User: What are the target and the starting design, and how do they sit together?

Target, transcription factor Pcc1 from Galdieria, possibly a single domain: MESESSTWPCYEEHWVPFASPDLALVALKSIQADPELRPNQVKRILSVQDNSLHVQLYAKDERALRMALQSLQQMIYVVQTAITWFSTDYWKTAA

Starting nanobody: QVQLVESGGGLVQPGGSLRLSCAASGSKSPYTIFGWYRQAPGEQRESVASMLVDMARHYADSVKGRFTISRDNAKNTVALQMNSLKPEDTAVYYCHALTMAHQSHAMYWGQGTQVTVSS

Folding the sequences together gives this model.
């Protein structure tokens, strides 16, 4: 949905490196499947560029931007952990 | 809250085929990791096949070339196609998922479906 009357004055972009473009794509697909909790305060746009996840964050104010970045960092940590677990079939942790 | 429901188990003759399915209910977020595990009576639970989103797949050596894990994003389901079944494939098969939920992760197990390979 395009922004109509609202403004997105706060903006950051980040590139998060992965070992390969395929792993960056795993991160994109996993994080995009989890919808934004506050869509009227934060908008995030994800794409893959080479081996990096490119992240664009738009927010209504600096507090919302900082909270969105912290949430994104937690999601990236989860994806990186999942990639590691996948390589080992770590069923004991899953149980 | 995600609930995993397996289906497709049953009795089949050696050399036959079965297709297991696992449906996730209550989640908008599909799986970051999805896997099939099995446990025969008196044995430890073992990994059979796993999938990272819809991209990379791993298989136990004992099932390579015979079993195929796949997913249907439209139905939010994953499947295990089991061909050339052998008596040693007899077990309860469980689906397992690691999902992204509420900007964290969660792990789930199904209740299991029996596969019996016998003449």
């Amino acid at each position: 949905m395009e922004s109509e009357s609202s403004t997105w004055p706060c903006y950051e972009e980040h590139w998060v490196p992965f070992a390969s473009p395929d792993l960056a794509l795993v991160a994109l697909k996993s994080i995009q499947a989890d919808p934004e909790l506050r869509p009227n305060q934060v908008k995030r746009i994800l794409s893959v560029q080479d081996n990096s996840l490119h992240v664009q964050l738009y927010a209504k104010d600096e507090r919302a931007l900082r909270m969105a970045l912290q949430s994104l960092q937690q999601m990236i940590y989860v994806v990186q952990t999942a990639i590691t677990w996948f390589s080992t079939d770590y069923w004991k942790t899953a149980a | 809250q995600v609930q995993l429901v397996e289906s497709g188990g049953g009795l089949v003759q050696p050399g036959g085929s079965l297709r297991l399915s696992c449906a996730a209910s209550g989640s908008k977020s599909p799986y970051t990791i999805f896997g099939w595990y099995r446990q025969a009576p008196g044995e430890q639970r073992e990994s059979v096949a796993s999938m990272l989103v819809d991209m990379a797949r791993h298989y136990a050596d004992s099932v390579k070339g015979r079993f195929t894990i796949s997913r249907d994003n439209a139905k939010n389901t994953v499947a295990l196609q089991m061909n050339s079944l052998k008596p040693e494939d007899t077990a309860v098969y469980y689906c397992h998922a690691l999902t992204m939920a509420h900007q964290s992760h969660a792990m789930y197990w199904g209740q299991g479906t029996q596969v019996t390979v016998s003449s």

Model: The structures and binding outcomes here are model predictions, not measurements. Numbering runs sequentially along each chain, without an antibody scheme.

The nanobody lies against a largely helical surface. Its I33, S50, L52, A56 and H58 surround target F86, while M55 rests on target D22, L25, V26 and K29. In CDR3, M100 reaches target D34, M75, V78 and V79. Each mutant is compared with the parent sequence, the best design so far.

User: What does S29N/S50P/M51I/L98M do?

Model: The predicted effect is strongly negative, and no reliable pose emerges. In the parent, CDR2's S50 meets target F86 and CDR3's L98 meets target W85, while S29 and M51 contribute little contact. Proline may distort the strand at 50, but the changes cannot be separated.

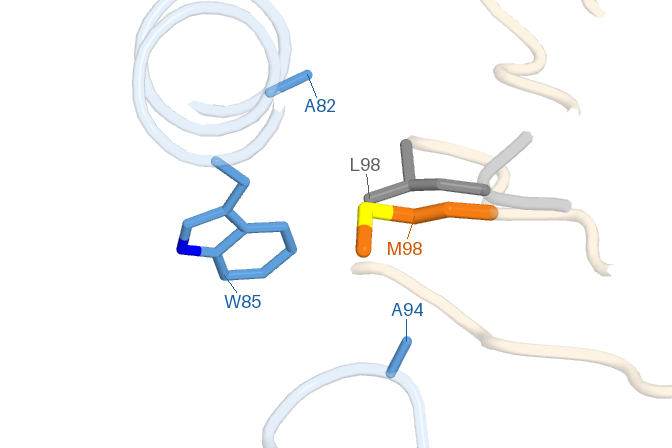
L98M near target A82, W85 and A94, overlaid on the earlier pose, with the old side chain gray, the new orange and target residues blue. Here and below, any dashes link polar atoms that lie close in one sampled model; only those that persist from model to model count as bonds in the text.

User: And L52V alone?

Model: It ranks far lower, without a dependable pose. This CDR2 leucine spans target V26 and F86. Valine is also hydrophobic, but probably too short to bridge them.

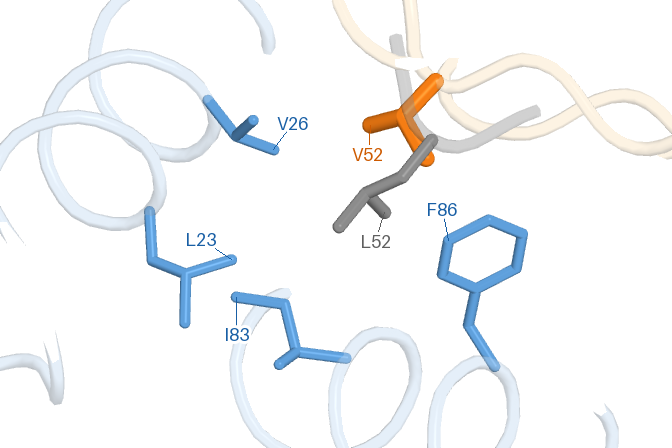
L52V beside target V26 and F86.

User: How about I33W/S50A/V53R/L98D?

Model: It is predicted to impair binding severely, leaving the pose uncertain. CDR1's I33 normally lies on target A82 and F86, and CDR2's V53 on target V26. Tryptophan could crowd the site, and the charges at 53 and 98 may suit their nonpolar surroundings poorly.

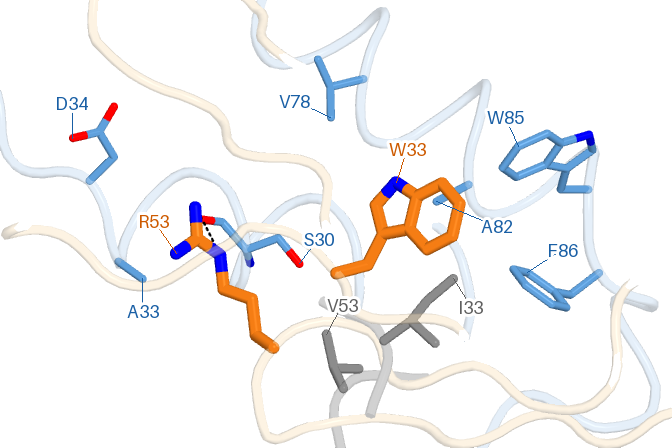
I33W and V53R with target S30, A82, W85 and F86.

User: What happens with R57K?

Model: It ranks about level, so the parent stays. Either basic residue at this CDR2 position only grazes target F86, which may explain the tolerance.

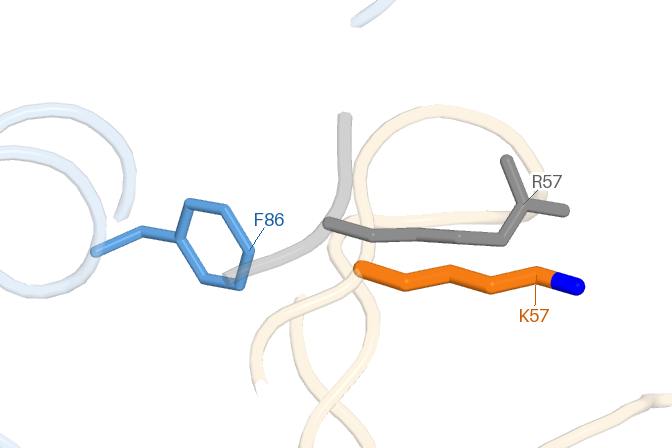
R57K near target F86.

User: What about S29T/D54L/M55T/M107L?

Model: The predicted effect is heavily negative, with no trustworthy pose. In CDR2, leucine cannot keep D54's salt bridge to target K29, and threonine lacks M55's reach along that helix. Either could matter, as could altering CDR3's M107, which rests on target W85.

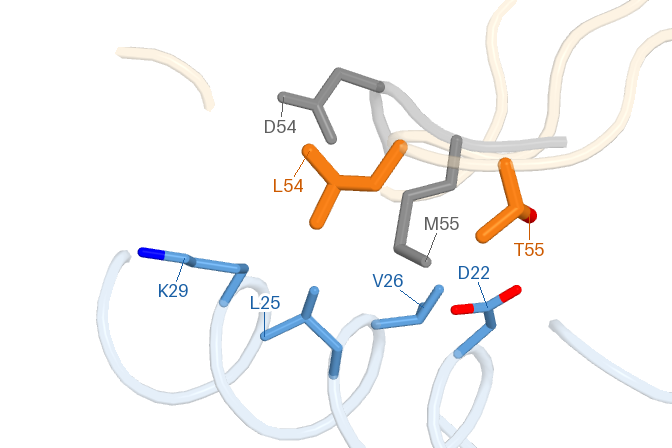
M55T and D54L by target D22, L25, V26 and K29.

User: And I33E?

Model: This ranks far below the parent and finds no convincing pose. Placing a carboxylate against target A82 and F86 probably costs both hydrophobic packing and favorable contact with water.

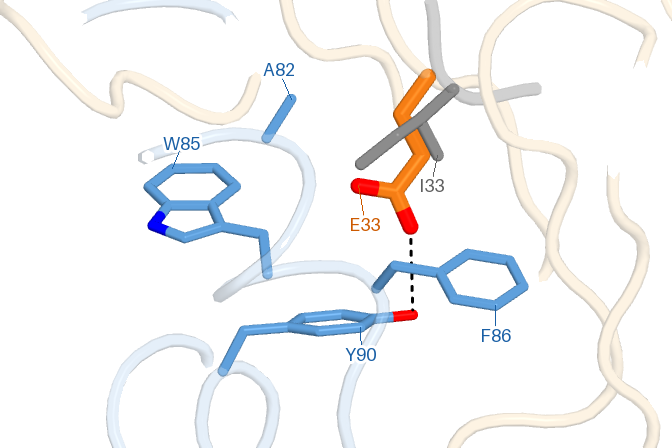
I33E facing target A82, W85 and F86.

User: What does M100F do?

Model: It is predicted to improve binding and becomes the parent sequence. Phenylalanine keeps methionine's contacts with target D34, M75, V78 and V79 and adds S30 and I31. The broad ring seems to fill the space between these helices better.

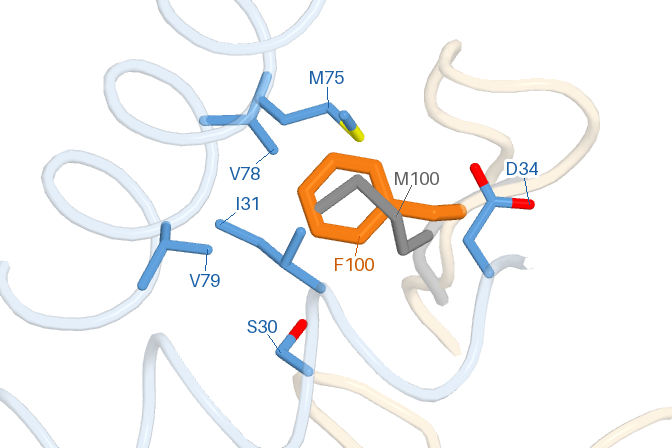
M100F among target S30, I31, D34, M75, V78 and V79.

User: How does S29Y/F100Y fare?

Model: It ranks much lower. Of phenylalanine's target partners, tyrosine retains only V78, suggesting that its hydroxyl fits poorly. CDR1's Y29 makes no lasting contact, but may share responsibility.

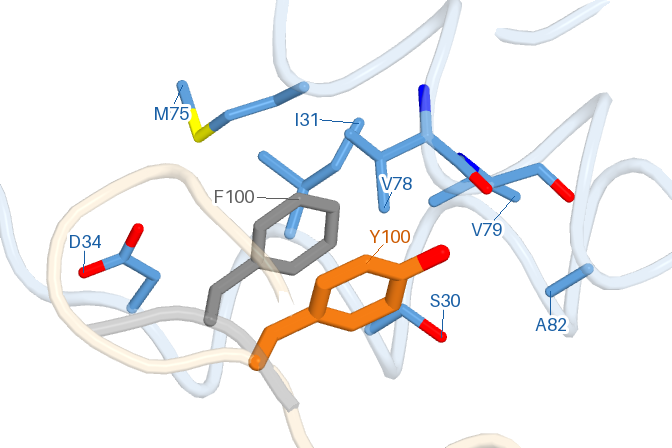
F100Y with target S30, M75, V78 and V79.

User: And K28R/L52Q/M55L/L98Y?

Model: The predicted effect is sharply negative, and the pose is unresolved. Glutamine brings polarity between target V26 and F86, a plausible cause. Branching at 55 or bulk at 98 could also interfere, while CDR1's K28 has no stable contact to lose.

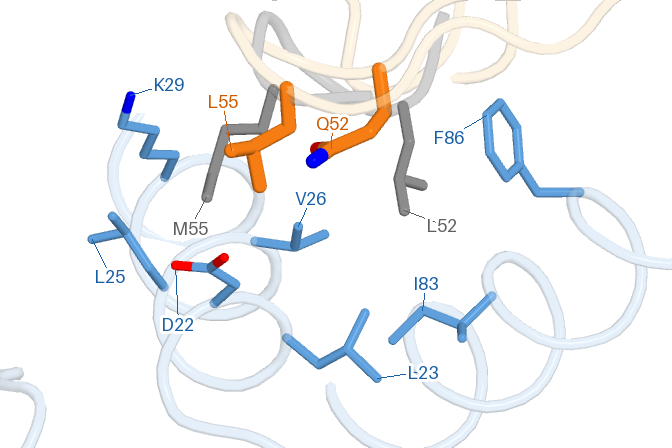
M55L and L52Q overlaid on the earlier pose, near target L25, V26, K29 and F86.

User: What about H58R/H105R?

Model: The predicted effect is strongly positive, and both changes carry forward. In CDR2, R58 keeps histidine's packing on target F86, hydrogen-bonds to that residue's backbone and reaches target W91. CDR3's position 105 touches target V78 before and after. The new contacts point to 58, though neither change is tested alone.

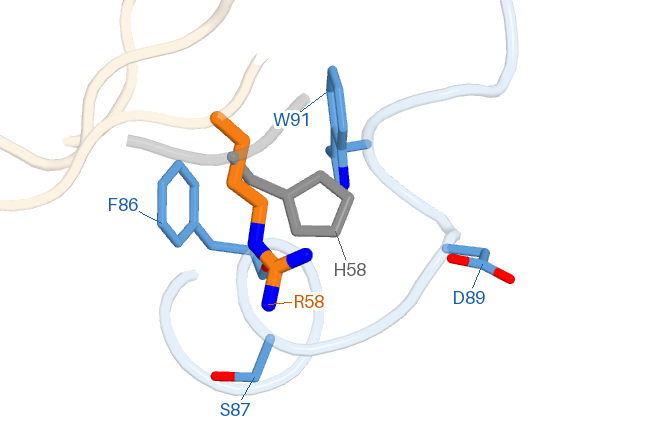
H58R beside target F86 and W91.

User: What does S50Y do?

Model: It ranks lower. Tyrosine adds target W91 to serine's F86 contact, but elsewhere F100 loses target V79 and H102 loses a backbone hydrogen bond to target D34. The larger ring may shift the binder at CDR3's expense.

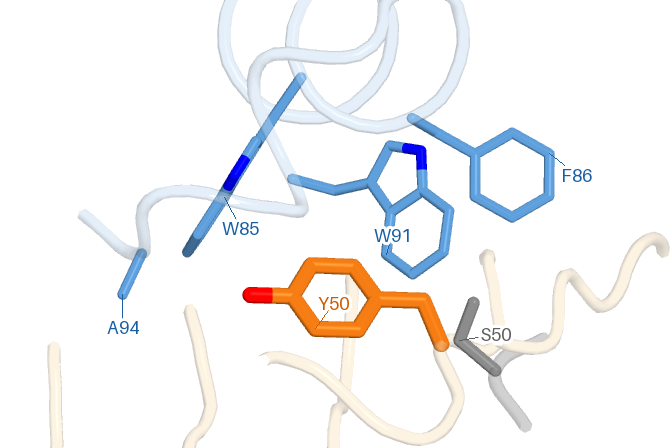
S50Y near target W85, F86 and W91.

User: And T32L/S50Y/R58Q/M107E?

Model: This is predicted to improve binding and becomes the parent sequence. CDR1's L32 trades threonine's hydrogen bond to target S30 for wider packing on target S30, V78, V79 and A82. Y50 lies against target W85, F86 and W91, Q58 preserves arginine's contacts, and position 107 has no persistent contact either way. Since S50Y alone ranks lower, its companions apparently accommodate it or outweigh its cost.

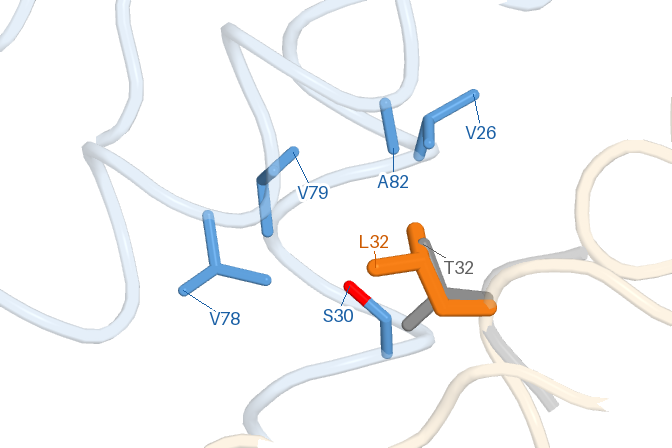
T32L against target S30, V78, V79 and A82.

User: How about Y31T/R105L?

Model: It ranks far lower. CDR1's position 31 stays clear of the target and 105 still touches target V78, so their own contacts do not explain it. Elsewhere, Y50 loses target F86 and L32 loses target V79, hinting at an indirect shift.

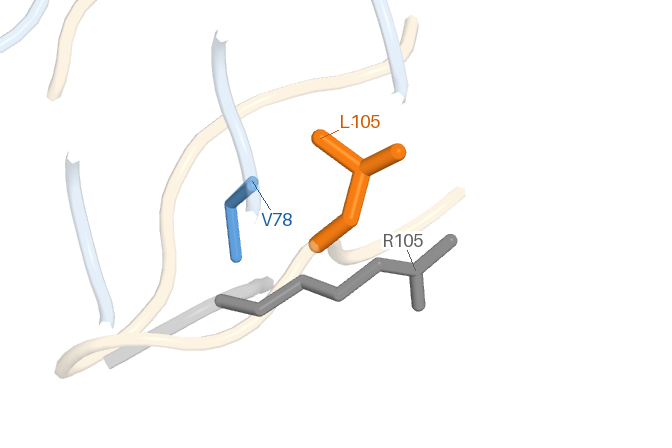
R105L next to target V78.

User: What happens with F100N?

Model: It is predicted to impair binding. Asparagine hydrogen-bonds to target S30 and the M75 backbone, but gives up packing on target I31, D34 and V79. Those bonds apparently cannot replace the ring's coverage.

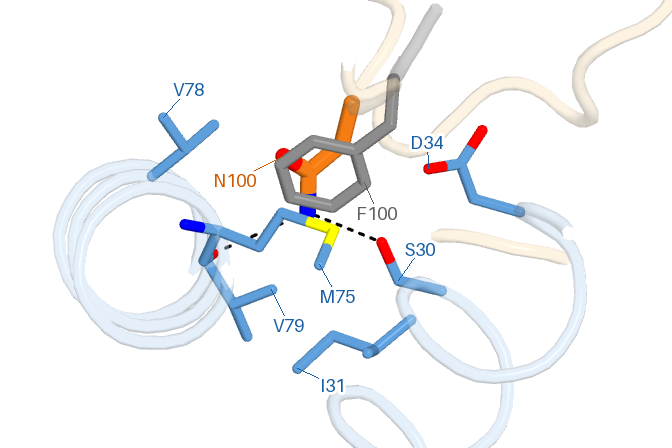
F100N among target S30, I31, M75 and V79.

User: And R57Y/F100R?

Model: The pair ranks much lower, even though R100 forms a salt bridge with target D34 and hydrogen bonds with target S30. It loses target V79, and partly burying a charge may be costly. Y57 still only brushes target F86, but cannot be ruled out.

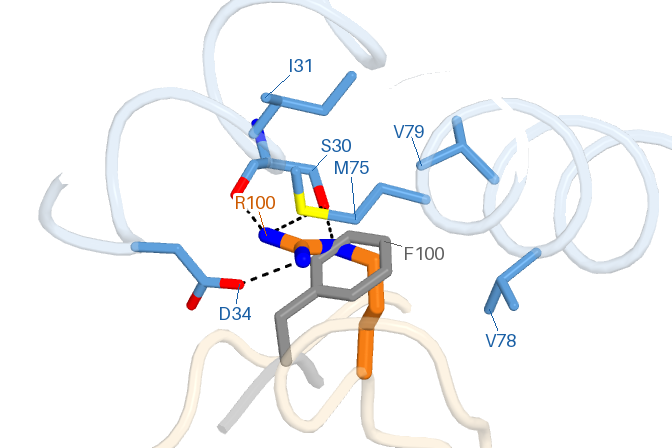
F100R with target S30, D34, M75 and V78.

User: What does L52M/D54S/A56G/R105M do?

Model: The predicted effect is strongly negative. M52 leaves target V26 for A82 and I83 while keeping F86. S54 touches target D22 instead of pairing with K29, G56 nearly loses target F86, and M105 stays on target V78. CDR2's grip seems rearranged, with no single change clearly responsible.

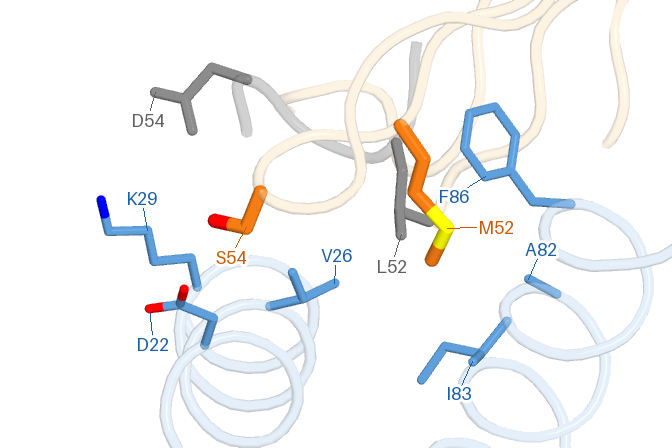
L52M and D54S near target D22, V26, K29, I83 and F86.

User: How does Y31R/L32F fare?

Model: It is predicted to impair binding greatly. F32 holds none of leucine's target contacts, and H102 loses target D34 and L37. The ring may be too bulky, although R31, itself without steady contact, could also disturb CDR1.

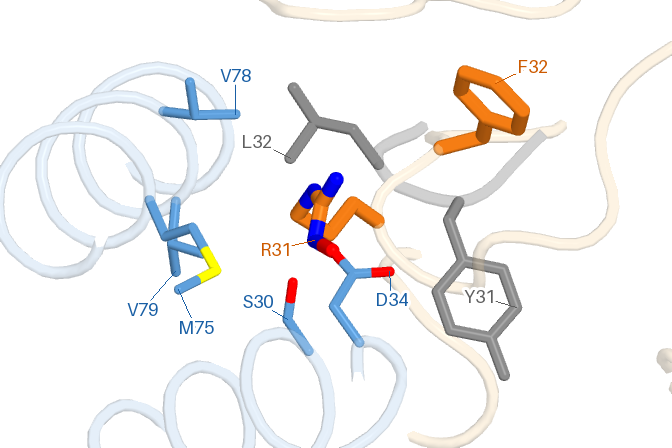
L32F and Y31R near target S30, V78 and V79, with the old binder overlaid on the new pose.

User: And L32I?

Model: The predicted effect is roughly neutral, so leucine stays. Isoleucine only skims target S30, V78 and A82, while Q103 gains a hydrogen bond to target S71. Leucine's exact packing therefore seems dispensable.

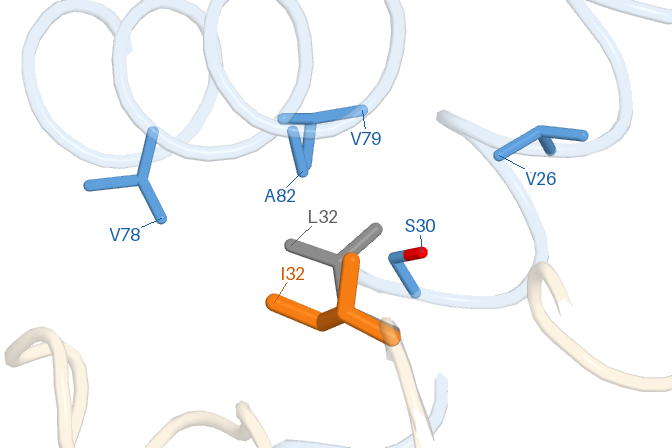
L32I beside target S30, V78, V79 and A82.

User: Which design is best overall?

Model: The one carrying T32L/S50Y/H58Q/M100F/H105R/M107E. It ranks far higher than the start and has a confidently predicted interface.

Final sequence: QVQLVESGGGLVQPGGSLRLSCAASGSKSPYLIFGWYRQAPGEQRESVAYMLVDMARQYADSVKGRFTISRDNAKNTVALQMNSLKPEDTAVYYCHALTFAHQSRAEYWGQGTQVTVSS

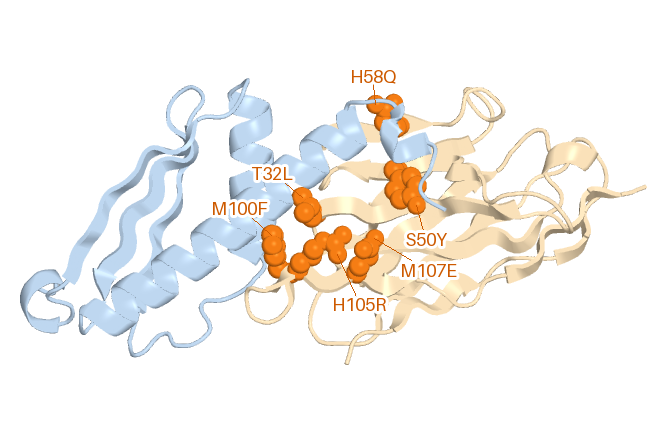
The final complex, with the target pale blue, the binder pale orange and side chains that differ from the start as orange spheres.

User: What does this target want from a binder?

Model: The predictions favor hydrophobic coverage of two patches. Around target V26, A82 and F86, they favor binder I33 and L52, with a long hydrogen-bond donor such as glutamine or arginine at 58 reaching the F86 backbone. Around target S30, M75, V78 and V79, they favor phenylalanine at 100, with leucine or isoleucine at 32.

At the edges, the best design keeps D54 paired with target K29, M55 along the same helix, and H102 and Q103 bonded to the target's D34–L37 loop, though none is tested alone. Y50 reaches target W85 and W91 but succeeds only with accompanying changes.

The predictions argue against an acidic residue at 33, a shorter one at 52, and polar replacements at 100, even when these add hydrogen bonds. Bulky rings at 32 or 33, and replacing Y31 or R105, also look risky, on evidence from combined changes only.